# Mutating a nanobody against a surface-adhesin protein E-like domain

The nanobody covers a patch of strands and loops on a bacterial surface-adhesin protein E-like domain-containing protein, where methionines and aromatic rings lie beside polar side chains and a lysine. All structures and effects here are computed, and none has been confirmed by experiment.

Target: MRQFLAIGILAFPFCAMANWSEYAVQPNGDVHFFDSSRIERQGNVVTVWTRVRYKTSIMAASSYQSRVRINCVDKSEAIVQSTFFSDREWEKPAMATNKNAKPAVPVQDKSPSARLMNLVCGL

Starting nanobody: EVQLVESGGGLVQTGDSLRLSCAASGSTLGIEMMAWFRQAPGKQRELVARVLFDGKTYYADFAKVRFTISRDTAKQTVYLQMSSLRPEDTAVYYCAVFINIQMYWGQGTQVTVSS

In silico complex, binder last:
């Protein structure tokens, strides 16, 4: 009797699961998250994925996802990728993704960006 | 320092057409979305139409047939072509832009459609 052993164990790369942690709720009811499983650090620069769930849609967008680069020394942030969604839960197909990095701007005091900077730059 | 200047409003008759314009200035950052909103007396401000940085459009149901939004990226200007105007289109029309996660609003232009 011949055993048929076709062992093709396809080892797919293990992808880290996203871990969306809430870090701010604005007075207008918008809720901000970051992915604590995907924090990239290079010197004084931290790059992280963020999300916003809008309480009230903004120009027919109900949620937003971005890749943000934060300079922990000069306290600036740059959006390097942004994606708009028509639903509140990032489940529908993206409305649009902008991959053009924006120039850095100073992080404003008492903003959601300031809270995020304090969290990720302390690491 | 972002400024929005609307123009093109006025008094017209039922069935007429109008073209609204809004020029944005004062930012070197890219404008991700440009939109028209309207507010009729005693009503909440409502989205009419918006256009994304890549040219994709969205229209409220009342606007889908009769209104066309477009943008001129070189001029940082958004337009609303309104056709077959009705008395219920009477409102203040506001331009709005979304830049770097922040909304900016124009001061509005009055559109009045008489019977």
């Amino acid at each position: 009797m011949r055993q048929f052993l076709a062992i093709g164990i396809l080892a797919f790369p293990f992808c880290a699961m996203a871990n969306w942690s809430e870090y701010a709720v604005q007075p207008n009811g918008d809720v901000h998250f970051f992915d604590s499983s995907r924090i990239e650090r290079q010197g004084n620069v931290v790059t992280v994925w963020t999300r916003v769930r809008y309480k009230t849609s903004i120009m027919a967008a109900s949620s937003y996802q971005s890749r943000v680069r934060i300079n922990c020394v000069d306290k600036s942030e740059a959006i390097v990728q942004s994606t708009f969604f028509s639903d509140r839960e990032w489940e529908k197909p993206a409305m649009a993704t902008n991959k053009n990095a924006k120039p850095a701007v100073p992080v404003q005091d008492k903003s959601p960006s300031a809270r995020l900077m304090n969290l990720v730059c302390g690491l | 320092e972002v400024q929005l200047v609307e123009s093109g409003g006025g008094l017209v008759q039922t069935g007429d057409s109008l073209r609204l314009s809004c020029a944005a200035s004062g930012s070197t950052l890219g404008i991700e979305m440009m939109a028209w909103f309207r507010q009729a007396p005693g009503k909440q401000r409502e989205l009419v139409a918006r256009v994304l940085f890549d040219g994709k459009t969205y229209y409220a149901d009342f606007a889908k047939v009769r209104f066309t939004i477009s943008r001129d990226t070189a001029k940082q200007t958004v337009y609303l072509q309104m056709s077959s105007l009705r008395p219920e289109d009477t409102a203040v029309y506001y331009c709005a832009v979304f830049i770097n996660i922040q909304m900016y609003w124009g001061q509005g232009t009055q559109v009045t459609v008489s019977s």

Numbering runs sequentially along each chain, without an antibody scheme. Mutations are always in the nanobody, and each mutant is compared with the baseline, the best design so far.

## F98->R

True or false: F98->R is predicted to outperform the baseline.

Result: False, it underperforms. In CDR3, F98 rests against the target's I58, M59 and F84. Arginine keeps these contacts and hydrogen-bonds to the target's Y54, but the nanobody's G30 loses its backbone bond to target K102. A flexible, charged side chain may suit this greasy spot poorly.

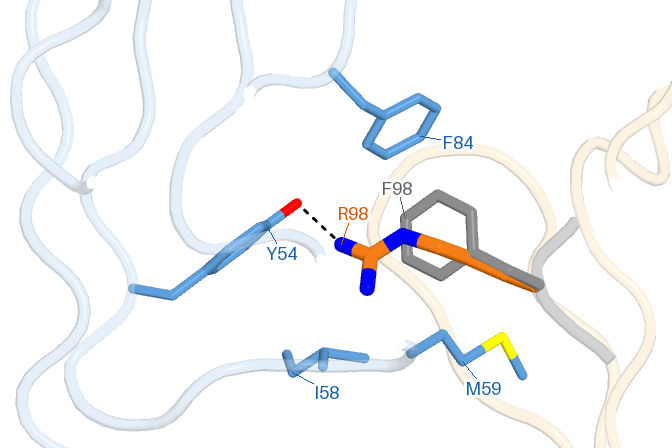
F98->R beside target Y54, I58, M59 and F84, with the old side chain gray, the new one orange and target residues blue. Only one of the repeated predictions is pictured each time, with dashes for its possible hydrogen bonds; only those that persist from model to model count as bonds in the text.

## F98->Y

What is the predicted verdict on F98->Y?

Result: Favorable, and it becomes the baseline. Tyrosine also hydrogen-bonds to the target's Y54, while retaining an aromatic ring against I58, M59 and F84. That combination probably explains the gain. The nanobody's I101 also reaches target I79.

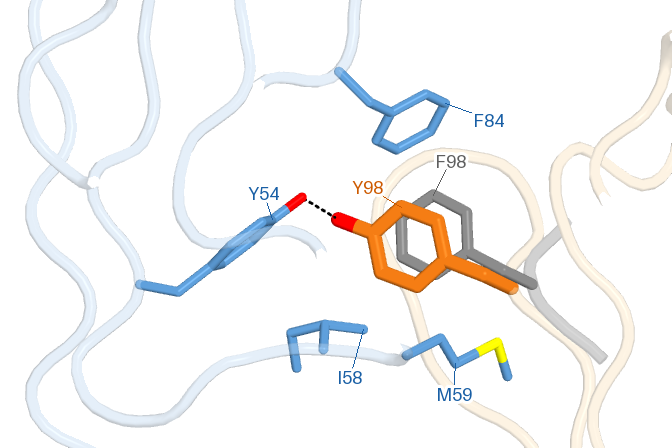
F98->Y with target Y54, I58, M59 and F84.

## G30->W

If only predicted improvements count, does G30->W qualify?

Result: It doesn't; modelled binding drops. The CDR1 glycine's backbone bond to target K102 gives way to tryptophan packing on the target's A101, K102 and P103. The nanobody's L29 loses target P103 and V105, suggesting that the bulk displaces its neighbor.

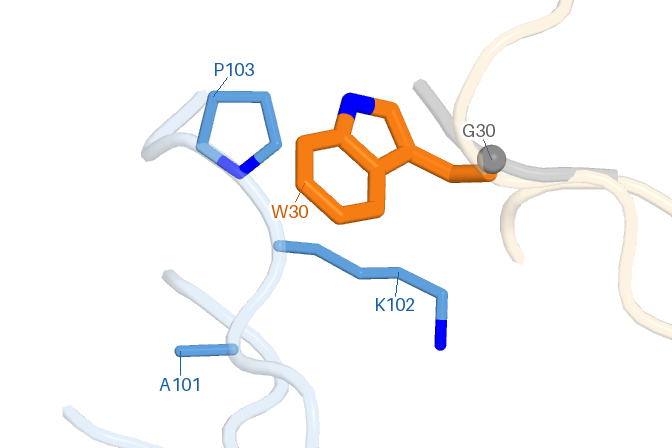
G30->W with target A101, K102 and P103.

## Y98->I

Does Y98->I favor or disfavor predicted binding?

Result: It disfavors it. Isoleucine still touches the target's I58 and M59 but loses Y54 and F84, and the nanobody's L29, K56 and I101 also shed contacts. Hydrophobicity without the ring's reach seems insufficient.

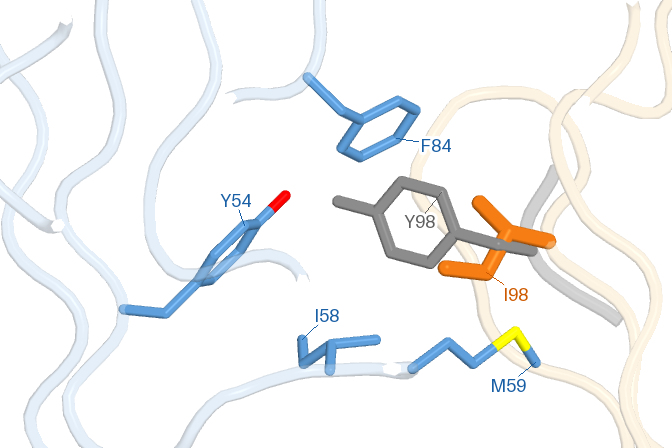
Y98->I with target Y54, I58, M59 and F84.

## L29->I + F53->W + A96->S + N100->D

Does this set damage predicted binding?

Result: It does. In CDR2, W53 gains target M95 and a bond to the target's A96 backbone but loses T97. I29 lets go of target V105, while S96 and D100 in CDR3 remain peripheral. Some packing appears elsewhere, but the nanobody's E32 and K56 lose hydrogen bonds. No single mutation can be blamed.

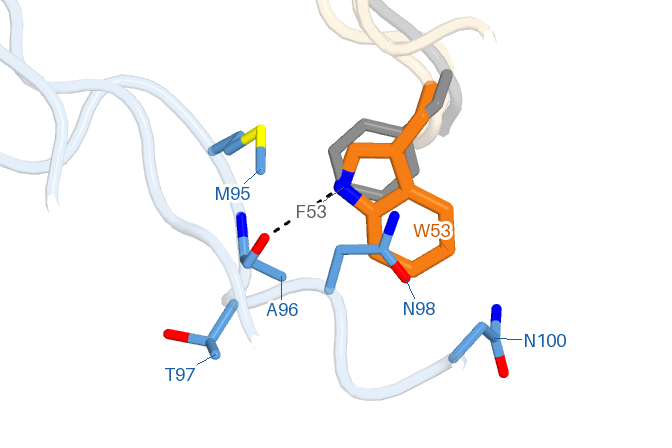
F53->W with target M95, A96, T97, N98 and N100.

## E32->Y

Should E32->Y go into affinity maturation?

Result: No; it is predicted to undermine binding severely. In CDR1, E32 forms a salt bridge with the target's K102, hydrogen-bonds to S82 and N98, and lies against F84. With tyrosine, no reliable bound arrangement emerges, plausibly because a bulky neutral ring cannot replace the acid.

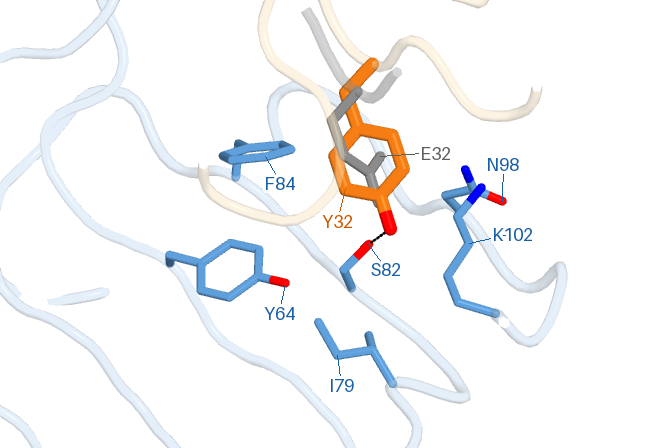
E32->Y with target Y64, I79, S82, F84, N98 and K102.

## E32->D

True or false: E32->D is expected to beat the baseline.

Result: True, and it is carried forward. Aspartate keeps the salt bridge to target K102 and contact with F84, though the bonds to S82 and N98 go. The nanobody's N100 now bonds to target K102 and touches I79, while its I101 trades target I79 for V52. The shorter acid may let CDR3 settle better.

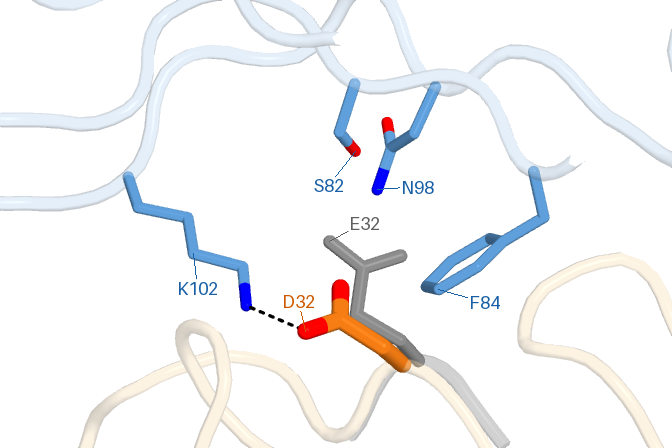
E32->D with target S82, F84, N98 and K102.

## M33->F + R50->T + F53->I + Y98->K

What is the verdict on these mutations?

Result: Strongly unfavorable, with much weaker predicted binding. The nanobody docks differently. F33 loses target F84, T50 loses the bond to target M59's backbone, and I53 finds no lasting partner. K98 bonds to target Y64 instead of Y54 and brings positive charge near target K102. Any of these could contribute.

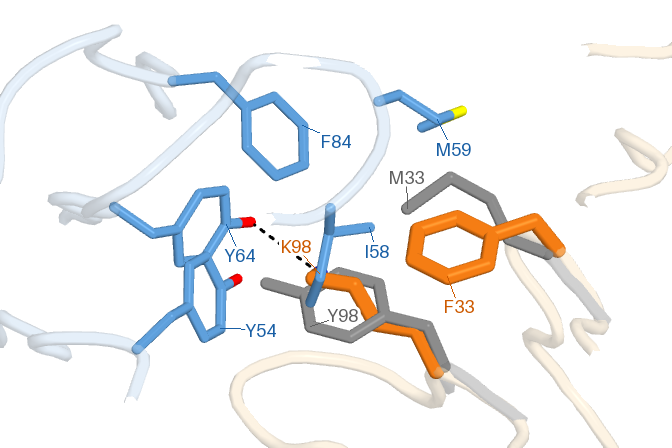
Y98->K and M33->F, with the old binder laid onto the new pose, beside target Y54, I58, M59, Y64 and F84.

## M33->G + Y58->F + V97->N + I101->M

Does this mutant qualify as an improvement?

Result: No; predicted binding falls sharply. In the baseline, M33 touches target I58, M59 and F84, Y58 touches target A60, I101 touches target V52 and Y64, and V97 is marginal. The mutant cannot be placed reliably, so removing methionine's side chain is only one possible cause.

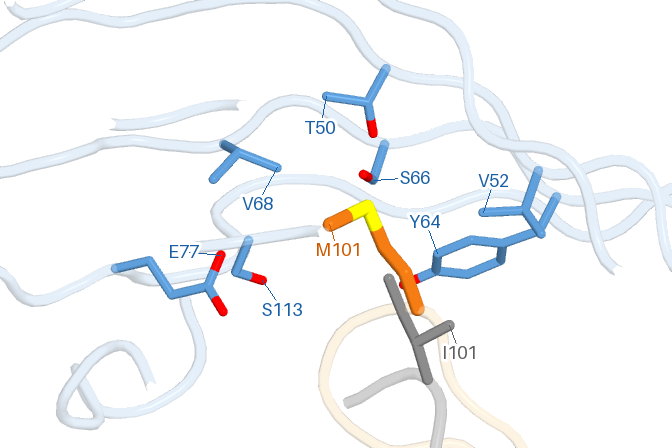
I101->M with target T50, V52, Y64, S66, V68, E77 and S113.

## M34->E + L52->F + I99->L + M103->Q

Does this combination favor or disfavor binding?

Result: It favors predicted binding and becomes the baseline. In CDR2, L52 touched only target M95, whereas the larger F52 spans F84, M95 and A96. In CDR3, L99 settles against target K102, and Q103 keeps target I58 and M59. E34 has no stable partner. Surrounding contacts shift both ways, with D32 gaining a bond to target N98. The credit belongs to the whole set.

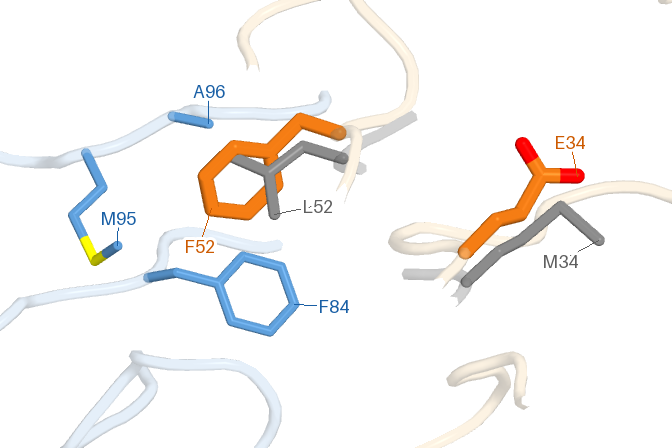
L52->F and M34->E with target F84, M95 and A96.

## L29->F + D54->N + Y58->K + Y98->F

Do these mutations harm binding?

Result: They do; predicted binding suffers. F29, N54 and K58 meet the same target residues as their predecessors. F98 gains target Y64 but loses the Y54 bond, while the nanobody's L47 and K56 lose packing. The missing hydroxyl fits the earlier tyrosine gain, though it is not isolated here.

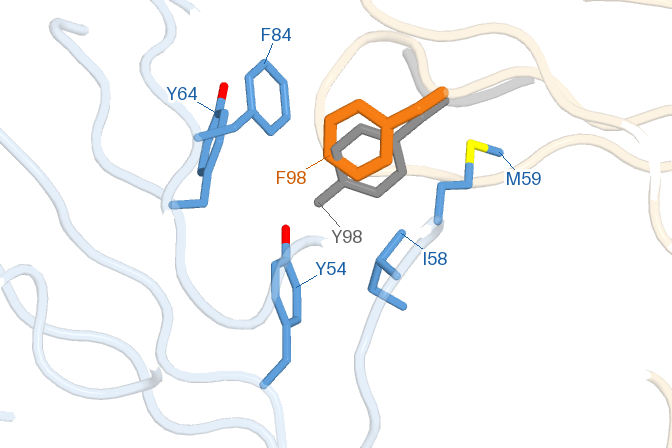
Y98->F with target Y54, I58, M59, Y64 and F84.

## D54->M

Should D54->M go into affinity maturation?

Result: Optional; predicted binding is about the same, and the baseline stays. Methionine in CDR2 packs against target A96, which aspartate only grazed. The nanobody's K56 loses that same partner and L99 loses target K102, so the changes may cancel.

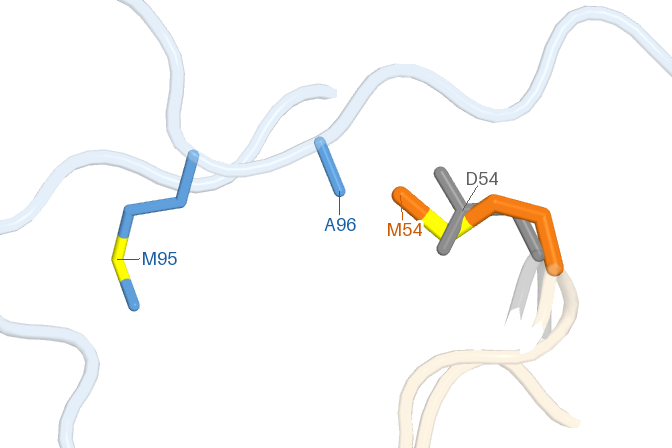
D54->M with target M95 and A96.

## F53->Q

True or false: F53->Q is predicted to outperform the baseline.

Result: False, the two roughly tie, and F53 stays. Phenylalanine lies along the target's A96, T97 and N98, while glutamine touches only N98. The ring's extra packing apparently adds little.

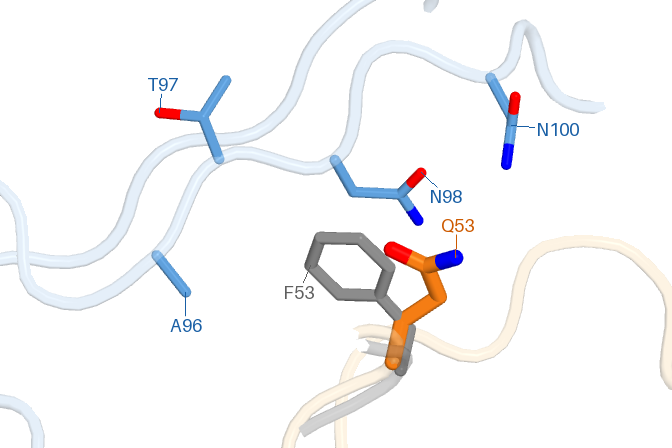
F53->Q with target A96, T97, N98 and N100.

## R50->K + F52->V + F53->H + Q103->Y

What is the predicted verdict here?

Result: Unfavorable by a wide margin, with no dependable model of the complex. The set alters R50's bond to the target's M59 backbone, shrinks the side chain covering target F84 and M95, and changes the partners of target N98 and I58. Their effects cannot be separated.

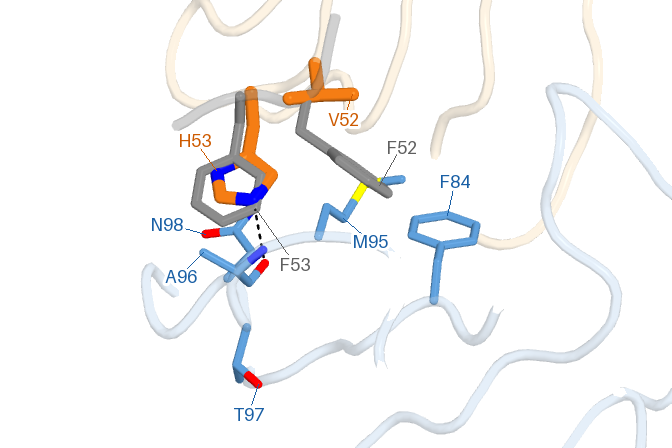
F53->H and F52->V with target F84, M95, A96, T97 and N98.

## L29->F + D54->N + Y98->F + Q103->E

Does this set qualify as an improvement?

Result: It doesn't; computed binding goes down. F29 keeps target P103 and N54 stays peripheral, but F98 loses target Y54 and E103 loses target M59. The three mutations shared with an earlier weaker mutant are suspects, without any one being singled out.

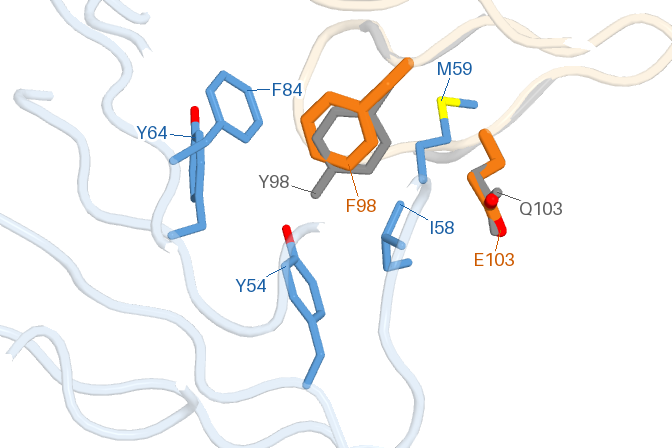
Y98->F and Q103->E with target Y54, I58, M59, Y64 and F84.

## G30->M + D32->I + Y58->A + Y98->F

Does this mutant favor or disfavor predicted binding?

Result: It strongly disfavors it, and no trustworthy pose is found. Gone are the acid paired with target K102, the hydroxyl bonded to target Y54 and the ring against target A60, and a side chain replaces the CDR1 glycine. Losing the acid echoes E32->Y but may not be the whole cause.

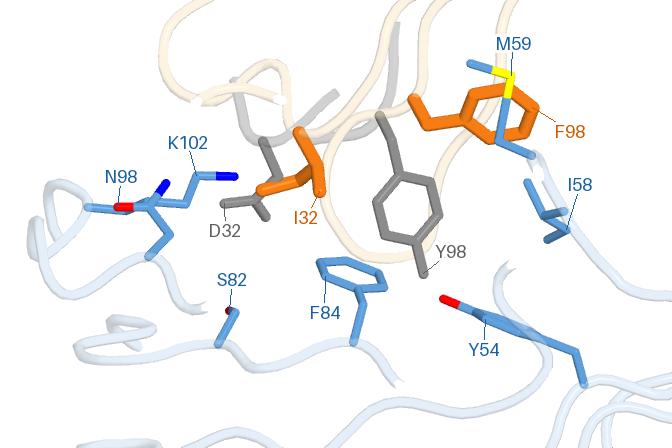
Y98->F and D32->I with target Y54, I58, M59, S82, F84, N98 and K102.

## G30->S + M33->L + Y58->G + Y98->Q

Does this combination damage predicted binding?

Result: It does, badly. S30 keeps the backbone bond to target K102, and L33 keeps target M59 and F84. Q98 still bonds to target Y54 but no longer packs on it or I58, and G58 loses target A60. The nanobody's L29, K56 and I101 also lose contacts. Preserving these hydrogen bonds seems not to compensate for thinner packing.

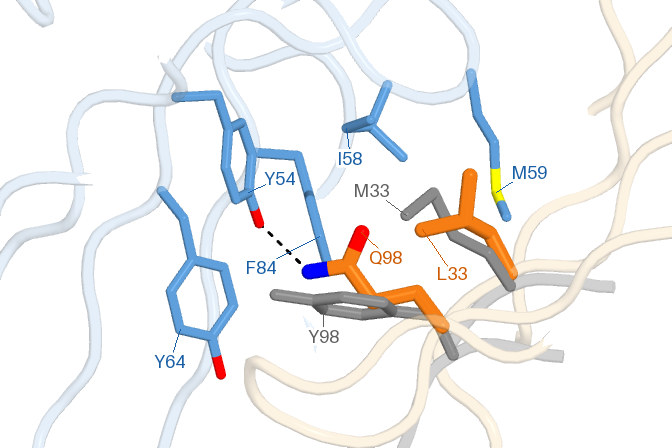
Y98->Q and M33->L with target Y54, I58, M59, Y64 and F84.

## The final design

The best design carries E32->D + M34->E + L52->F + F98->Y + I99->L + M103->Q. It has a confidently modelled interface and is predicted to bind far better than the start.

Final nanobody: EVQLVESGGGLVQTGDSLRLSCAASGSTLGIDMEAWFRQAPGKQRELVARVFFDGKTYYADFAKVRFTISRDTAKQTVYLQMSSLRPEDTAVYYCAVYLNIQQYWGQGTQVTVSS

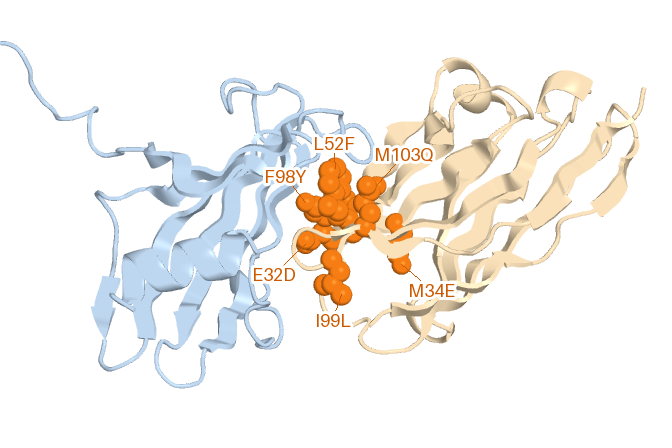
The final complex, with the target pale blue, the nanobody pale orange and side chains that differ from the start as orange spheres.

## What does this target want?

The predictions favor nonpolar packing around the target's M59 and F84. The nanobody's M33, A35, F37 and L47 surround M59, and its R50 bonds to that residue's backbone, though none is tested alone. At nanobody position 98 they favor tyrosine, whose ring covers this patch while its hydroxyl reaches target Y54.

Facing target K102, they favor an acid at position 32, preferably aspartate, and glycine over tryptophan at position 30. Phenylalanine at 52, against target F84 and M95, is supported only as part of a set. Nanobody positions 53 and 54 appear more tolerant, accepting glutamine and methionine respectively.

The predictions argue against losing the acid at 32, crowding position 30, or replacing the ring at 98 with a charged or aliphatic side chain, even one that keeps the hydrogen bond.